User: A lone tryptophan sits in a loop of the site on this target, haloacid dehalogenase-like hydrolase domain-containing protein 3 from Panicoideae. The binder is a 76-residue minibinder.

Target: MGAGAREYYDYRRAIYGDITHKAILVDAAGTLLAPTEPMAQVYRTIGQKYGVDYSEDEILMRYRRAYAQPWGKSRLRYVNDGRPFWQYIVSSSTGCSDLQYFEELYQYYTTEKAWHLCDPDAGRVFQALRRAGVKTAVVSNFDTRLRPLLQALKCDHWFDAVAISAEVGFHFKTMQT

Starting binder: MEVRFLPNGLAVITLKGEDGSAVSVIANRSFVEGLTPEEWEELREAMERARENPDLIVELARVVARIALRAYLRRQ

Modelled complex:
């Protein structure tokens, strides 16, 4: 359902003449991008050839439990490509620790197949904003896969800046995105 | 500074200047609801700098990312 994103875009059009935006920043997950399919469905479907036999409801319950646990005594959740954290999540959610299974899921979520724009008109909106001179940025709690993902989705050129919490959390002096 | 909540769980935070210029941050509603007063001030200052100089949108993006990380760590 894209009603919220459409309502936001309509709101922007309605006030465009009354307010001159200089910059717009958008959160990536849930605002710009959404998973194409529910995670439990993907985990189960890919997991079939690896012997995963939990139901989607059980995978989701286990995922939520694992995701809610503190990982945060270290910066591992947000370190680099996120593999240690996501490997933990996948094995906890499905009971399967097969490395090929994890890699298949990991690579799937780096592709454009795994994600779609919450609003199919977003490209037109960002292009209009940029033609009007509005600076745009996207921020994400994703690991460092965000930039390749935006490139795969052909929307990296919509943004003047990309910021990733994983890079900021390390207190790096430079933004690598 | 104005916050508008949308039906689908999004929030729009807008900082508007006297000249009619504006900067907006669009995020999940939970981001807005999780901010401390200190984080609200930090965000306001970064948005004001970006409103005055849009080339500073990178700085605003970093501030938002840092605030989001702090909020996540508080919930753990």
């Amino acid at each position: 359902m894209g009603a919220g994103a459409r309502e936001y875009y309509d709101y922007r059009r309605a006030i465009y003449g009354d307010i001159t935006h200089k910059a717009i920043l958008v959160d990536a997950a849930g605002t710009l991008l959404a998973p194409t399919e529910p995670m439990a469905q993907v985990y189960r479907t890919i997991g079939q050839k690896y012997g995963v036999d939990y139901s989607e409801d059980e995978i989701l319950m286990r995922y939520r439990r694992a995701y809610a646990q503190p990982w945060g005594k270290s910066r591992l959740r947000y370190v680099n490509d996120g593999r240690p954290f996501w490997q933990y999540i996948v094995s906890s959610s499905t009971g399967c620790s097969d490395l090929q299974y994890f890699e298949e899921l990991y690579q799937y979520y780096t592709t454009e197949k795994a994600w779609h724009l919450c609003d199919p008109d977003a490209g037109r909106v960002f292009q209009a904003l940029r033609r009007a001179g509005v600076k745009t940025a996207v921020v994400s709690n994703f690991d460092t896969r965000l930039r390749p993902l935006l490139q795969a989705l052909k929307c990296d050129h919509w943004f003047d800046a990309v910021a990733i919490s994983a890079e900021v959390g390390f207190h790096f002096k430079t933004m690598q995105t | 500074m104005e916050v508008r909540f949308l039906p689908n769980g999004l929030a729009v935070i807008t900082l508007k200047g006297e000249d009619g210029s504006a900067v907006s941050v669009i995020a999940n509603r939970s981001f807005v609801e999780g901010l401390t007063p200190e984080e609200w001030e930090e965000l306001r200052e970064a948005m004001e700098r970006a409103r005055e100089n849009p080339d500073l949108i990178v700085e605003l993006a970093r501030v938002v990312a840092r605030i989001a990380l702090r909020a996540y760590l508080r919930r753990q």

How do they meet?

Model: The binder's third strand pairs with the target strand around Ala23 to Asp27. Its third helix lies across the target's sheet and reaches toward the loop holding Trp71 and Arg77. All structures and binding outcomes here are computed, not measured.

User: The first candidate combines p.Val64Ile and p.Ala65Gly in that helix. Val64 rests against target Leu25 and Val139, and Ala65 makes a backbone hydrogen bond to target Ser165. What happens?

Model: It is predicted to bind worse than the starting design, which remains the parent. No reliable pose emerges. Glycine may loosen the helix, or isoleucine may crowd the sheet, but the two cannot be separated.

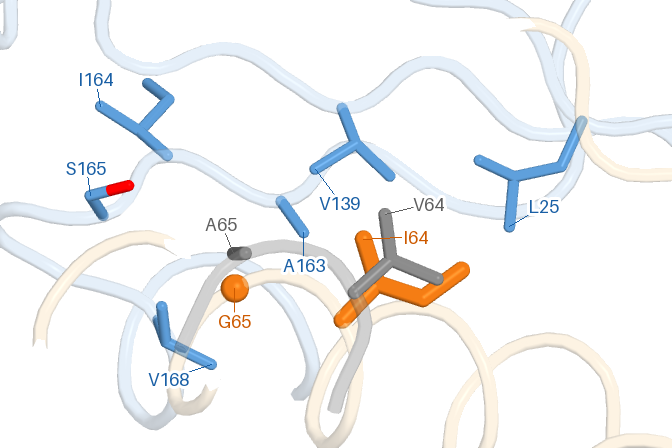
The p.Val64Ile and p.Ala65Gly sites near target Leu25, Val139 and Ser165, with old side chains gray, new ones orange and target residues blue. These views use one predicted model apiece and draw its polar contacts as dashes; only those that persist from model to model count as bonds in the text.

User: Arg62, in the same helix, only grazes target Ala163, Thr174 and Met175. What about p.Arg62Trp?

Model: Computed binding is about the same, so the parent stays. Tryptophan lies against target Ala163, Glu167, Val168, His171 and Phe172, and binder Arg66 also reaches Phe172. Covering more surface here is apparently not enough.

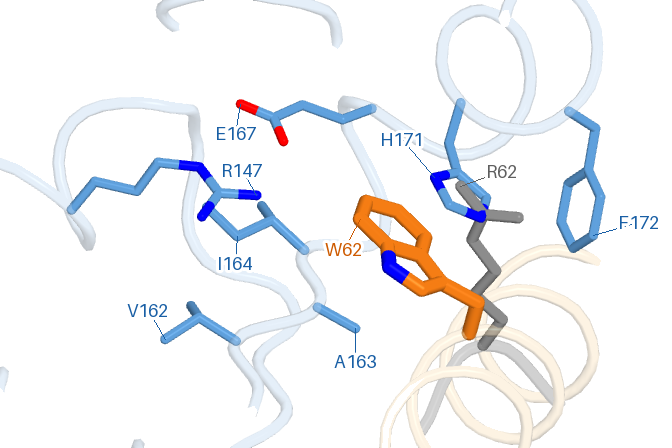
The p.Arg62Trp mutation with target Ala163, Glu167, His171 and Phe172.

User: And replacing that lightly engaged arginine through p.Arg62Glu?

Model: The modelled interface improves, and this candidate becomes the parent. Glutamate leans on target Phe172, but so does tryptophan, so that contact hardly explains the gain. Negative charge may suit the surroundings, although no salt bridge appears.

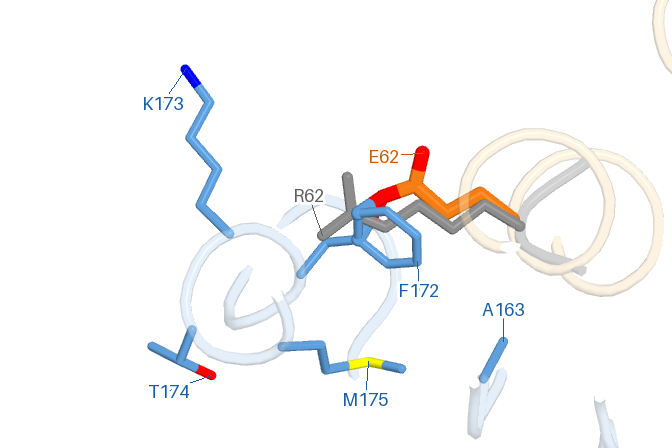
The p.Arg62Glu mutation with target Ala163, Phe172 and Lys173.

User: In the binder's pairing strand, Ser24 hydrogen-bonds to target His21, and its backbone pairs with target Ala23 and Leu25. What does p.Ser24Trp do?

Model: It brings a large predicted loss and is dropped. Tryptophan keeps those bonds and presses on target His21 and Ile24, but the pose shifts, and binder Gln76 loses a hydrogen bond to the backbone of target Trp71. The ring probably cannot fit without displacing the binder.

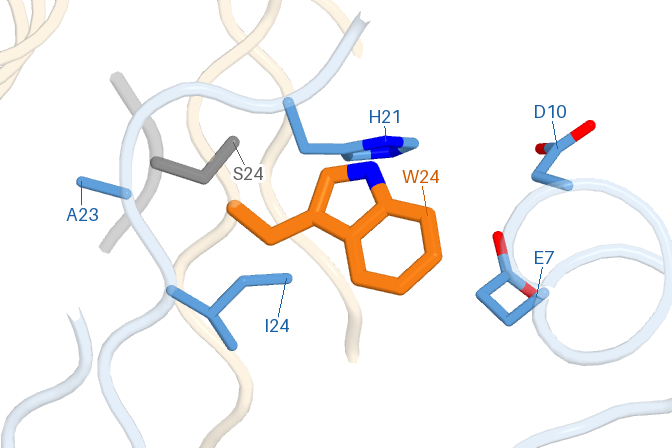
The p.Ser24Trp mutation with target His21, Ala23 and Ile24.

User: Suppose p.Ser24Trp comes with p.Arg51Asp. Arg51, in the binder's second helix, just brushes target Lys22.

Model: Computed binding goes down sharply against the parent, with no dependable pose, so neither is kept. Aspartate could in principle complement the lysine, but it does not rescue the tryptophan design, and its own effect is unknown.

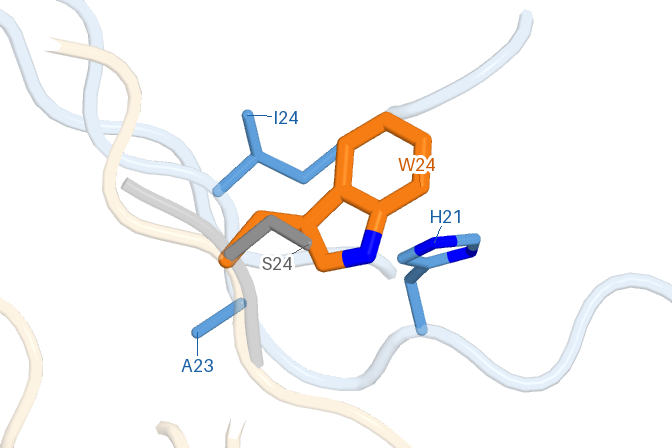
The p.Ser24Trp mutation in the paired candidate, with target His21, Ala23 and Ile24.

User: Back in the third helix, Ala68 scarcely reaches target Asn141. How does p.Ala68Met fare?

Model: This candidate is predicted to bind better and is the new parent, carrying Glu62 and Met68. Methionine contacts target Asp27, Val139 and Asn141, although binder Leu6 loses touch with target Tyr11. The long, flexible side chain likely fills space that alanine leaves empty.

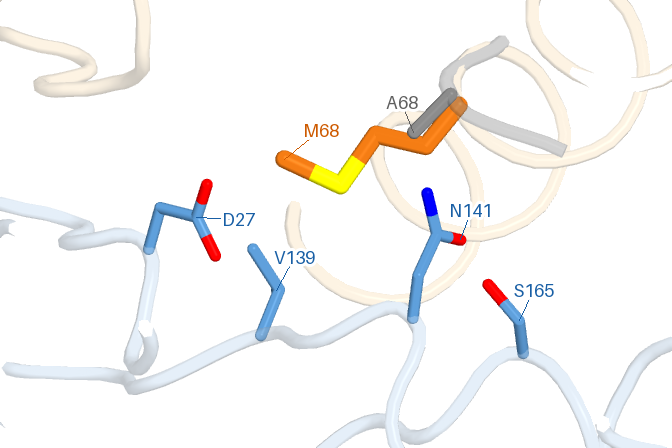
The p.Ala68Met mutation with target Asp27, Val139 and Asn141.

User: Binder Val23 sits against target Ala23 in the paired strands. What follows from p.Val23Glu?

Model: The modelled interface deteriorates, and valine stays. Glutamate still touches the alanine, but a charge is probably a poor match for a methyl group, and glutamate favors strands less than valine does.

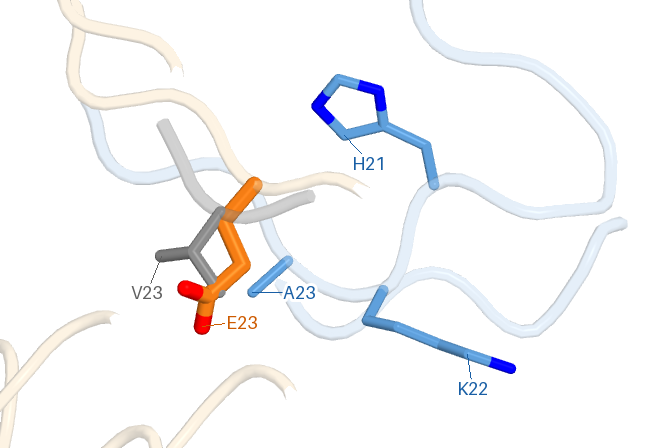
The p.Val23Glu mutation with target His21, Lys22 and Ala23.

User: Next door, binder Ala22 touches target His21 and pairs with the backbone of target Lys22. What about p.Ala22Lys?

Model: There is no clear predicted gain or loss, and the parent stands. Lysine keeps those contacts and adds a salt bridge to target Asp18 and a backbone bond to target Thr20, while binder Met68 picks up target Ser140. The salt bridge may be too exposed to water to contribute much.

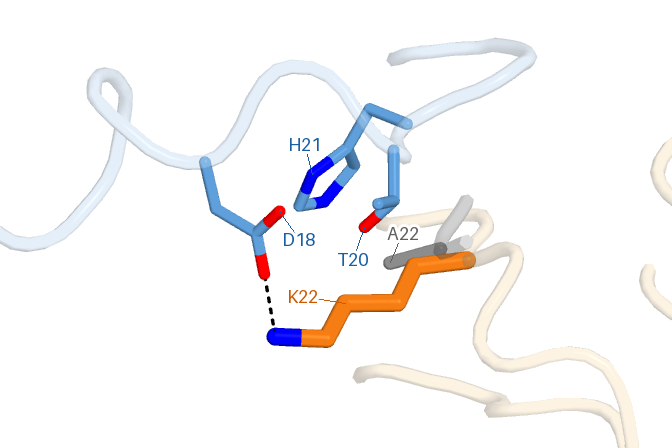
The p.Ala22Lys mutation with target Asp18, Thr20 and His21.

User: Val58, early in the binder's third helix, rests on target Ala161. Does p.Val58Ile change anything?

Model: Computed binding holds steady, so it is not adopted. Isoleucine meets the same alanine, and its extra carbon seems to find nothing more to cover.

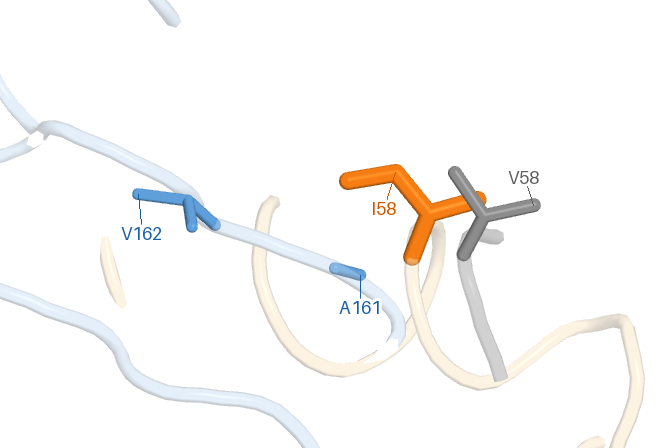
The p.Val58Ile mutation with target Ala161 and Val162.

User: Consider p.Ile26Asn with p.Glu62Ile. Ile26, in the pairing strand, lies against target Ile15, Val26 and Thr31, with backbone bonds to target Leu25 and Asp27. In this parent, Glu62 only skims target Ala163 and Val168.

Model: The pair gives a predicted loss and is discarded. Asn26 keeps the backbone bonds and the Val26 contact but lets go of Ile15 and Thr31, while Ile62 touches target Phe172. Binder Ile57 and Leu60 also lose contacts with the target's sheet. A polar group in a largely hydrophobic patch is a plausible cause, but so is removing the glutamate.

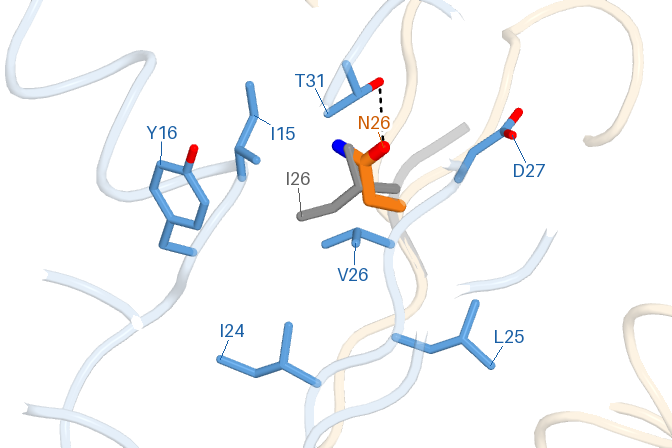
The p.Ile26Asn mutation with target Ile15, Val26 and Thr31.

User: What of p.Ile57Val with p.Ala61Leu, both in the third helix? Ile57 covers target Ala23, Lys135, Thr136 and Ala137, while Ala61 is in faint contact with target Leu25, Ala137, Val139 and Ala163.

Model: This candidate is predicted to bind far worse, so the parent is unchanged. Leu61 presses on all four of those neighbors plus target Ala161 and Val162. Val57 retains only Ala23 and Lys135, and binder Val58 leaves Ala161. Leucine may prop the helix off the sheet, though shortening residue 57 could also be responsible.

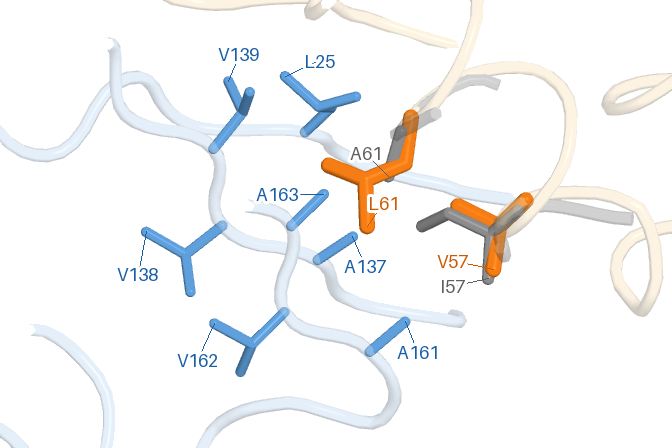
The p.Ile57Val and p.Ala61Leu sites with target Leu25, Ala137, Val139 and Ala163.

User: Returning to binder Val23 and its contact with target Ala23, how about p.Val23Ile?

Model: Computed binding goes down, and valine is retained. Isoleucine touches the same alanine, so the contacts offer no explanation. Since glutamate also loses, the space may simply suit nothing longer than valine.

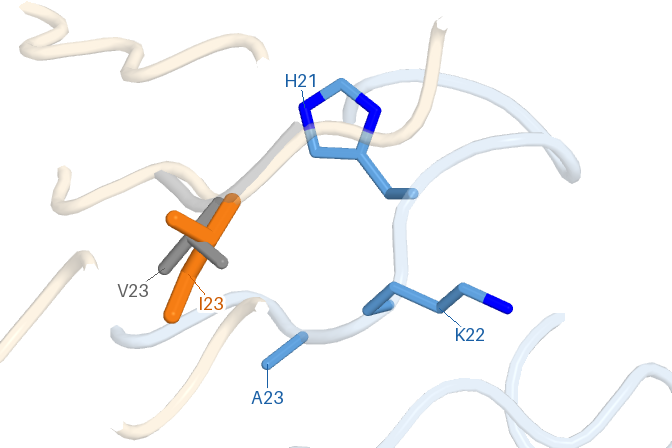
The p.Val23Ile mutation with target His21, Lys22 and Ala23.

User: And p.Ala22Leu, where the binder's alanine lies against target His21?

Model: The modelled interface is about as good as the parent's, and alanine stays. Leucine touches His21 and makes backbone bonds to target Thr20 and Lys22. With lysine also neutral, this position seems to work mainly through its backbone.

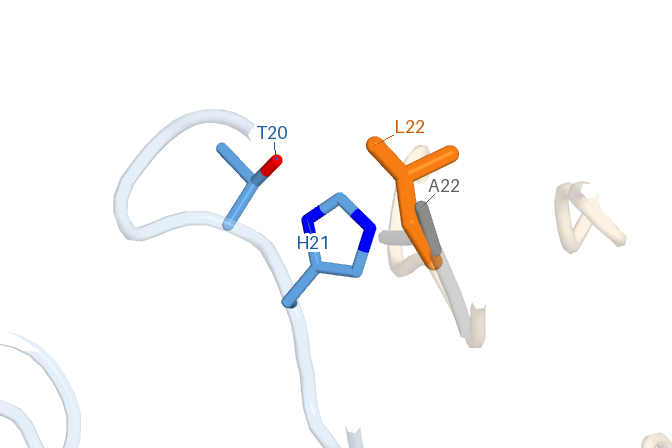
The p.Ala22Leu mutation with target Thr20 and His21.

User: Leu69, in the third helix, contacts target Leu76, Ser165 and Phe172. What does p.Leu69Met bring?

Model: It is predicted to bind about as well, and is not carried forward. Methionine keeps only the Ser165 contact, which suggests some latitude in how this position packs.

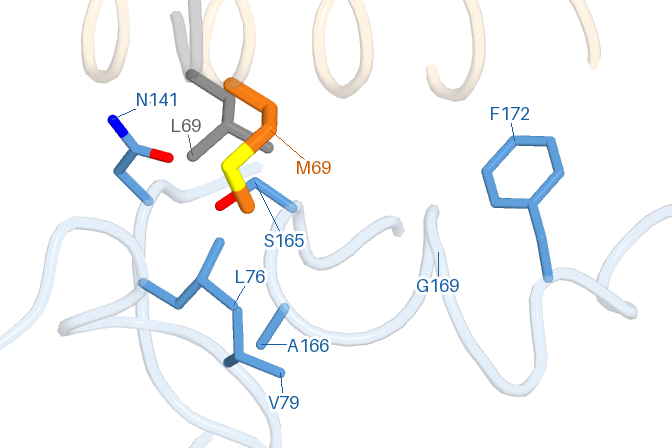
The p.Leu69Met mutation with target Leu76, Ser165 and Phe172.

User: The binder's C-terminal Gln76 touches target Pro70 and hydrogen-bonds to target Arg77. What happens with p.Gln76Met?

Model: Computed binding barely moves, leaving the parent in place. Methionine gives up the hydrogen bond and lies along target Ala68, Gln69 and Pro70, perhaps an even trade at a mobile chain end.

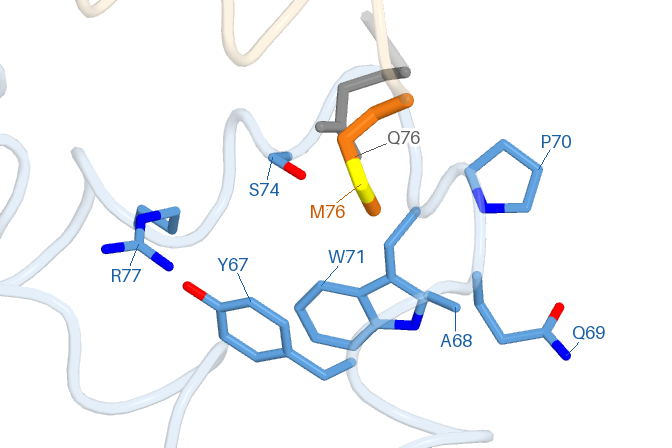
The p.Gln76Met mutation with target Ala68, Gln69, Pro70 and Arg77.

User: Arg66, in the third helix, leans on target Val168. What about p.Arg66Tyr?

Model: The prediction is essentially unchanged, so arginine remains. Tyrosine keeps Val168 and adds target Phe172. As with tryptophan at binder position 62, an aromatic ring on this patch brings no evident benefit.

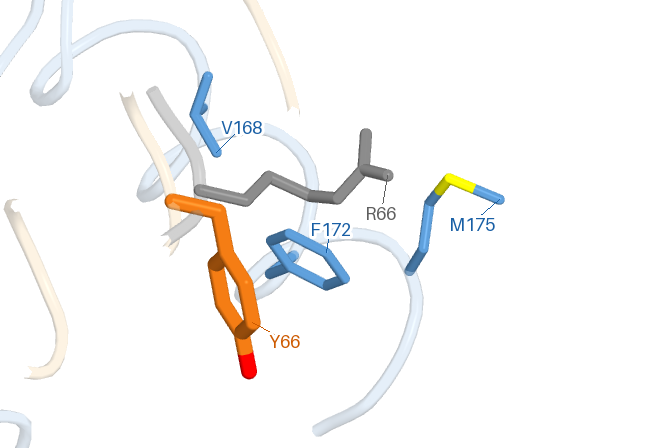
The p.Arg66Tyr mutation with target Val168, Phe172 and Met175.

User: Take p.Ser24Leu with p.Gln76Arg. The serine hydrogen-bonds to target His21, and the glutamine contacts target Pro70 and Arg77.

Model: The modelled interface deteriorates, and both are set aside. Leu24 keeps the strand pairing and touches target His21 and Ile24, but the hydrogen bond to His21 is gone. Arg76 loses its bond to Arg77 and hardly reaches Pro70. Bulk at position 24 would fit the tryptophan result, yet repulsion between the arginines is also possible.

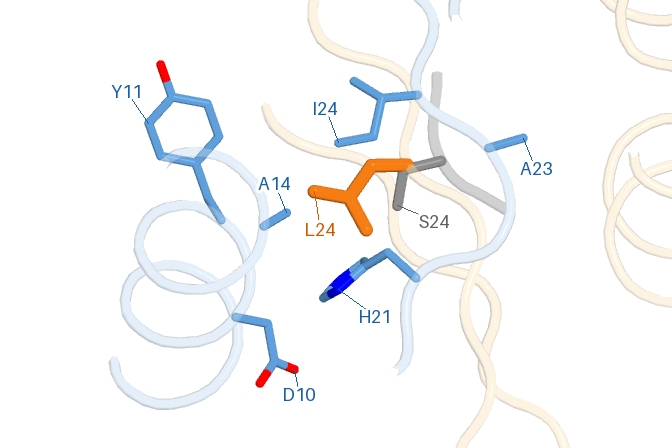
The p.Ser24Leu mutation with target His21, Ala23 and Ile24.

User: How about p.Tyr72Asp with p.Leu73Ile, near the end of the third helix? Tyr72 lies against target Arg77 and hydrogen-bonds to it, and Leu73 touches target Leu76 and Phe172.

Model: Computed binding goes up substantially, making this the parent. Asp72 forms a salt bridge with Arg77, and Ile73 settles against target Arg75 and Leu76. Binder Gln76 gains a hydrogen bond to the Arg75 backbone and packing against Arg77, and binder Met68 reaches target Ser140. Charge pairing is an appealing explanation, but neither mutation appears alone, so the credit belongs to the pair.

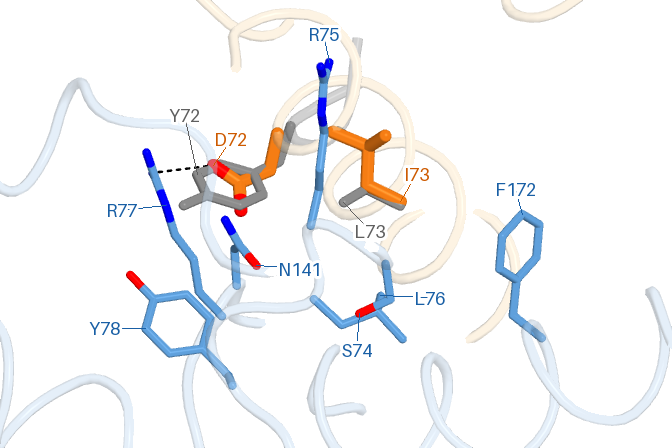
The p.Tyr72Asp and p.Leu73Ile mutations with target Arg75, Leu76, Arg77 and Phe172.

User: Which design is best overall?

Model: The one carrying p.Arg62Glu, p.Ala68Met, p.Tyr72Asp and p.Leu73Ile. It is predicted to bind far better than the start, with a confidently modelled interface.

Its sequence: MEVRFLPNGLAVITLKGEDGSAVSVIANRSFVEGLTPEEWEELREAMERARENPDLIVELAEVVARIMLRADIRRQ

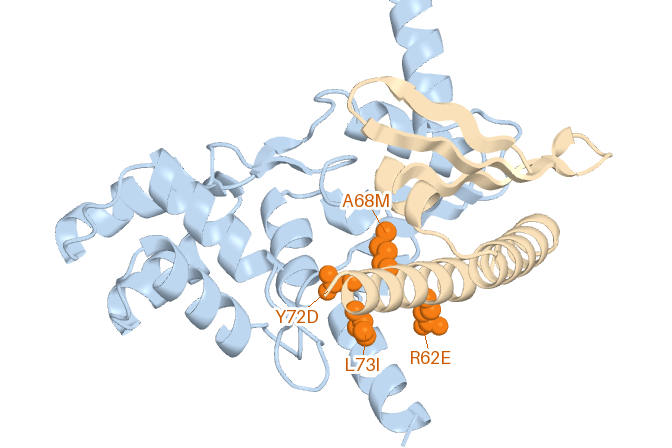
The final complex, with the target pale blue, the binder pale orange and side chains that differ from the start as orange spheres.

User: So what does this target want from a binder?

Model: The predictions favor a strand paired to the target's sheet through binder positions 22 to 26, with valine at 23, a small serine at 24 and hydrophobic side chains at 25 and 26. Beside it, they favor a helix that lays Ile57, Val58 and Val64 on the sheet and extends Met68 toward target Val139 and Asn141. Acidic residues suit the modelled interface in several places: binder Asp55 pairs with target Lys135, Glu62 does better than arginine or tryptophan, and Asp72, introduced together with Ile73, pairs with target Arg77.

Binder positions 22, 58, 66, 69 and 76 each tolerate a single substitution without predicted gain. The predictions argue against longer side chains at 23 and bulk at 24. They also disfavor, though only as pairs, Ile64 with Gly65, Val57 with Leu61, and Asn26 with Ile62. Extra contacts alone do not reliably raise computed binding here.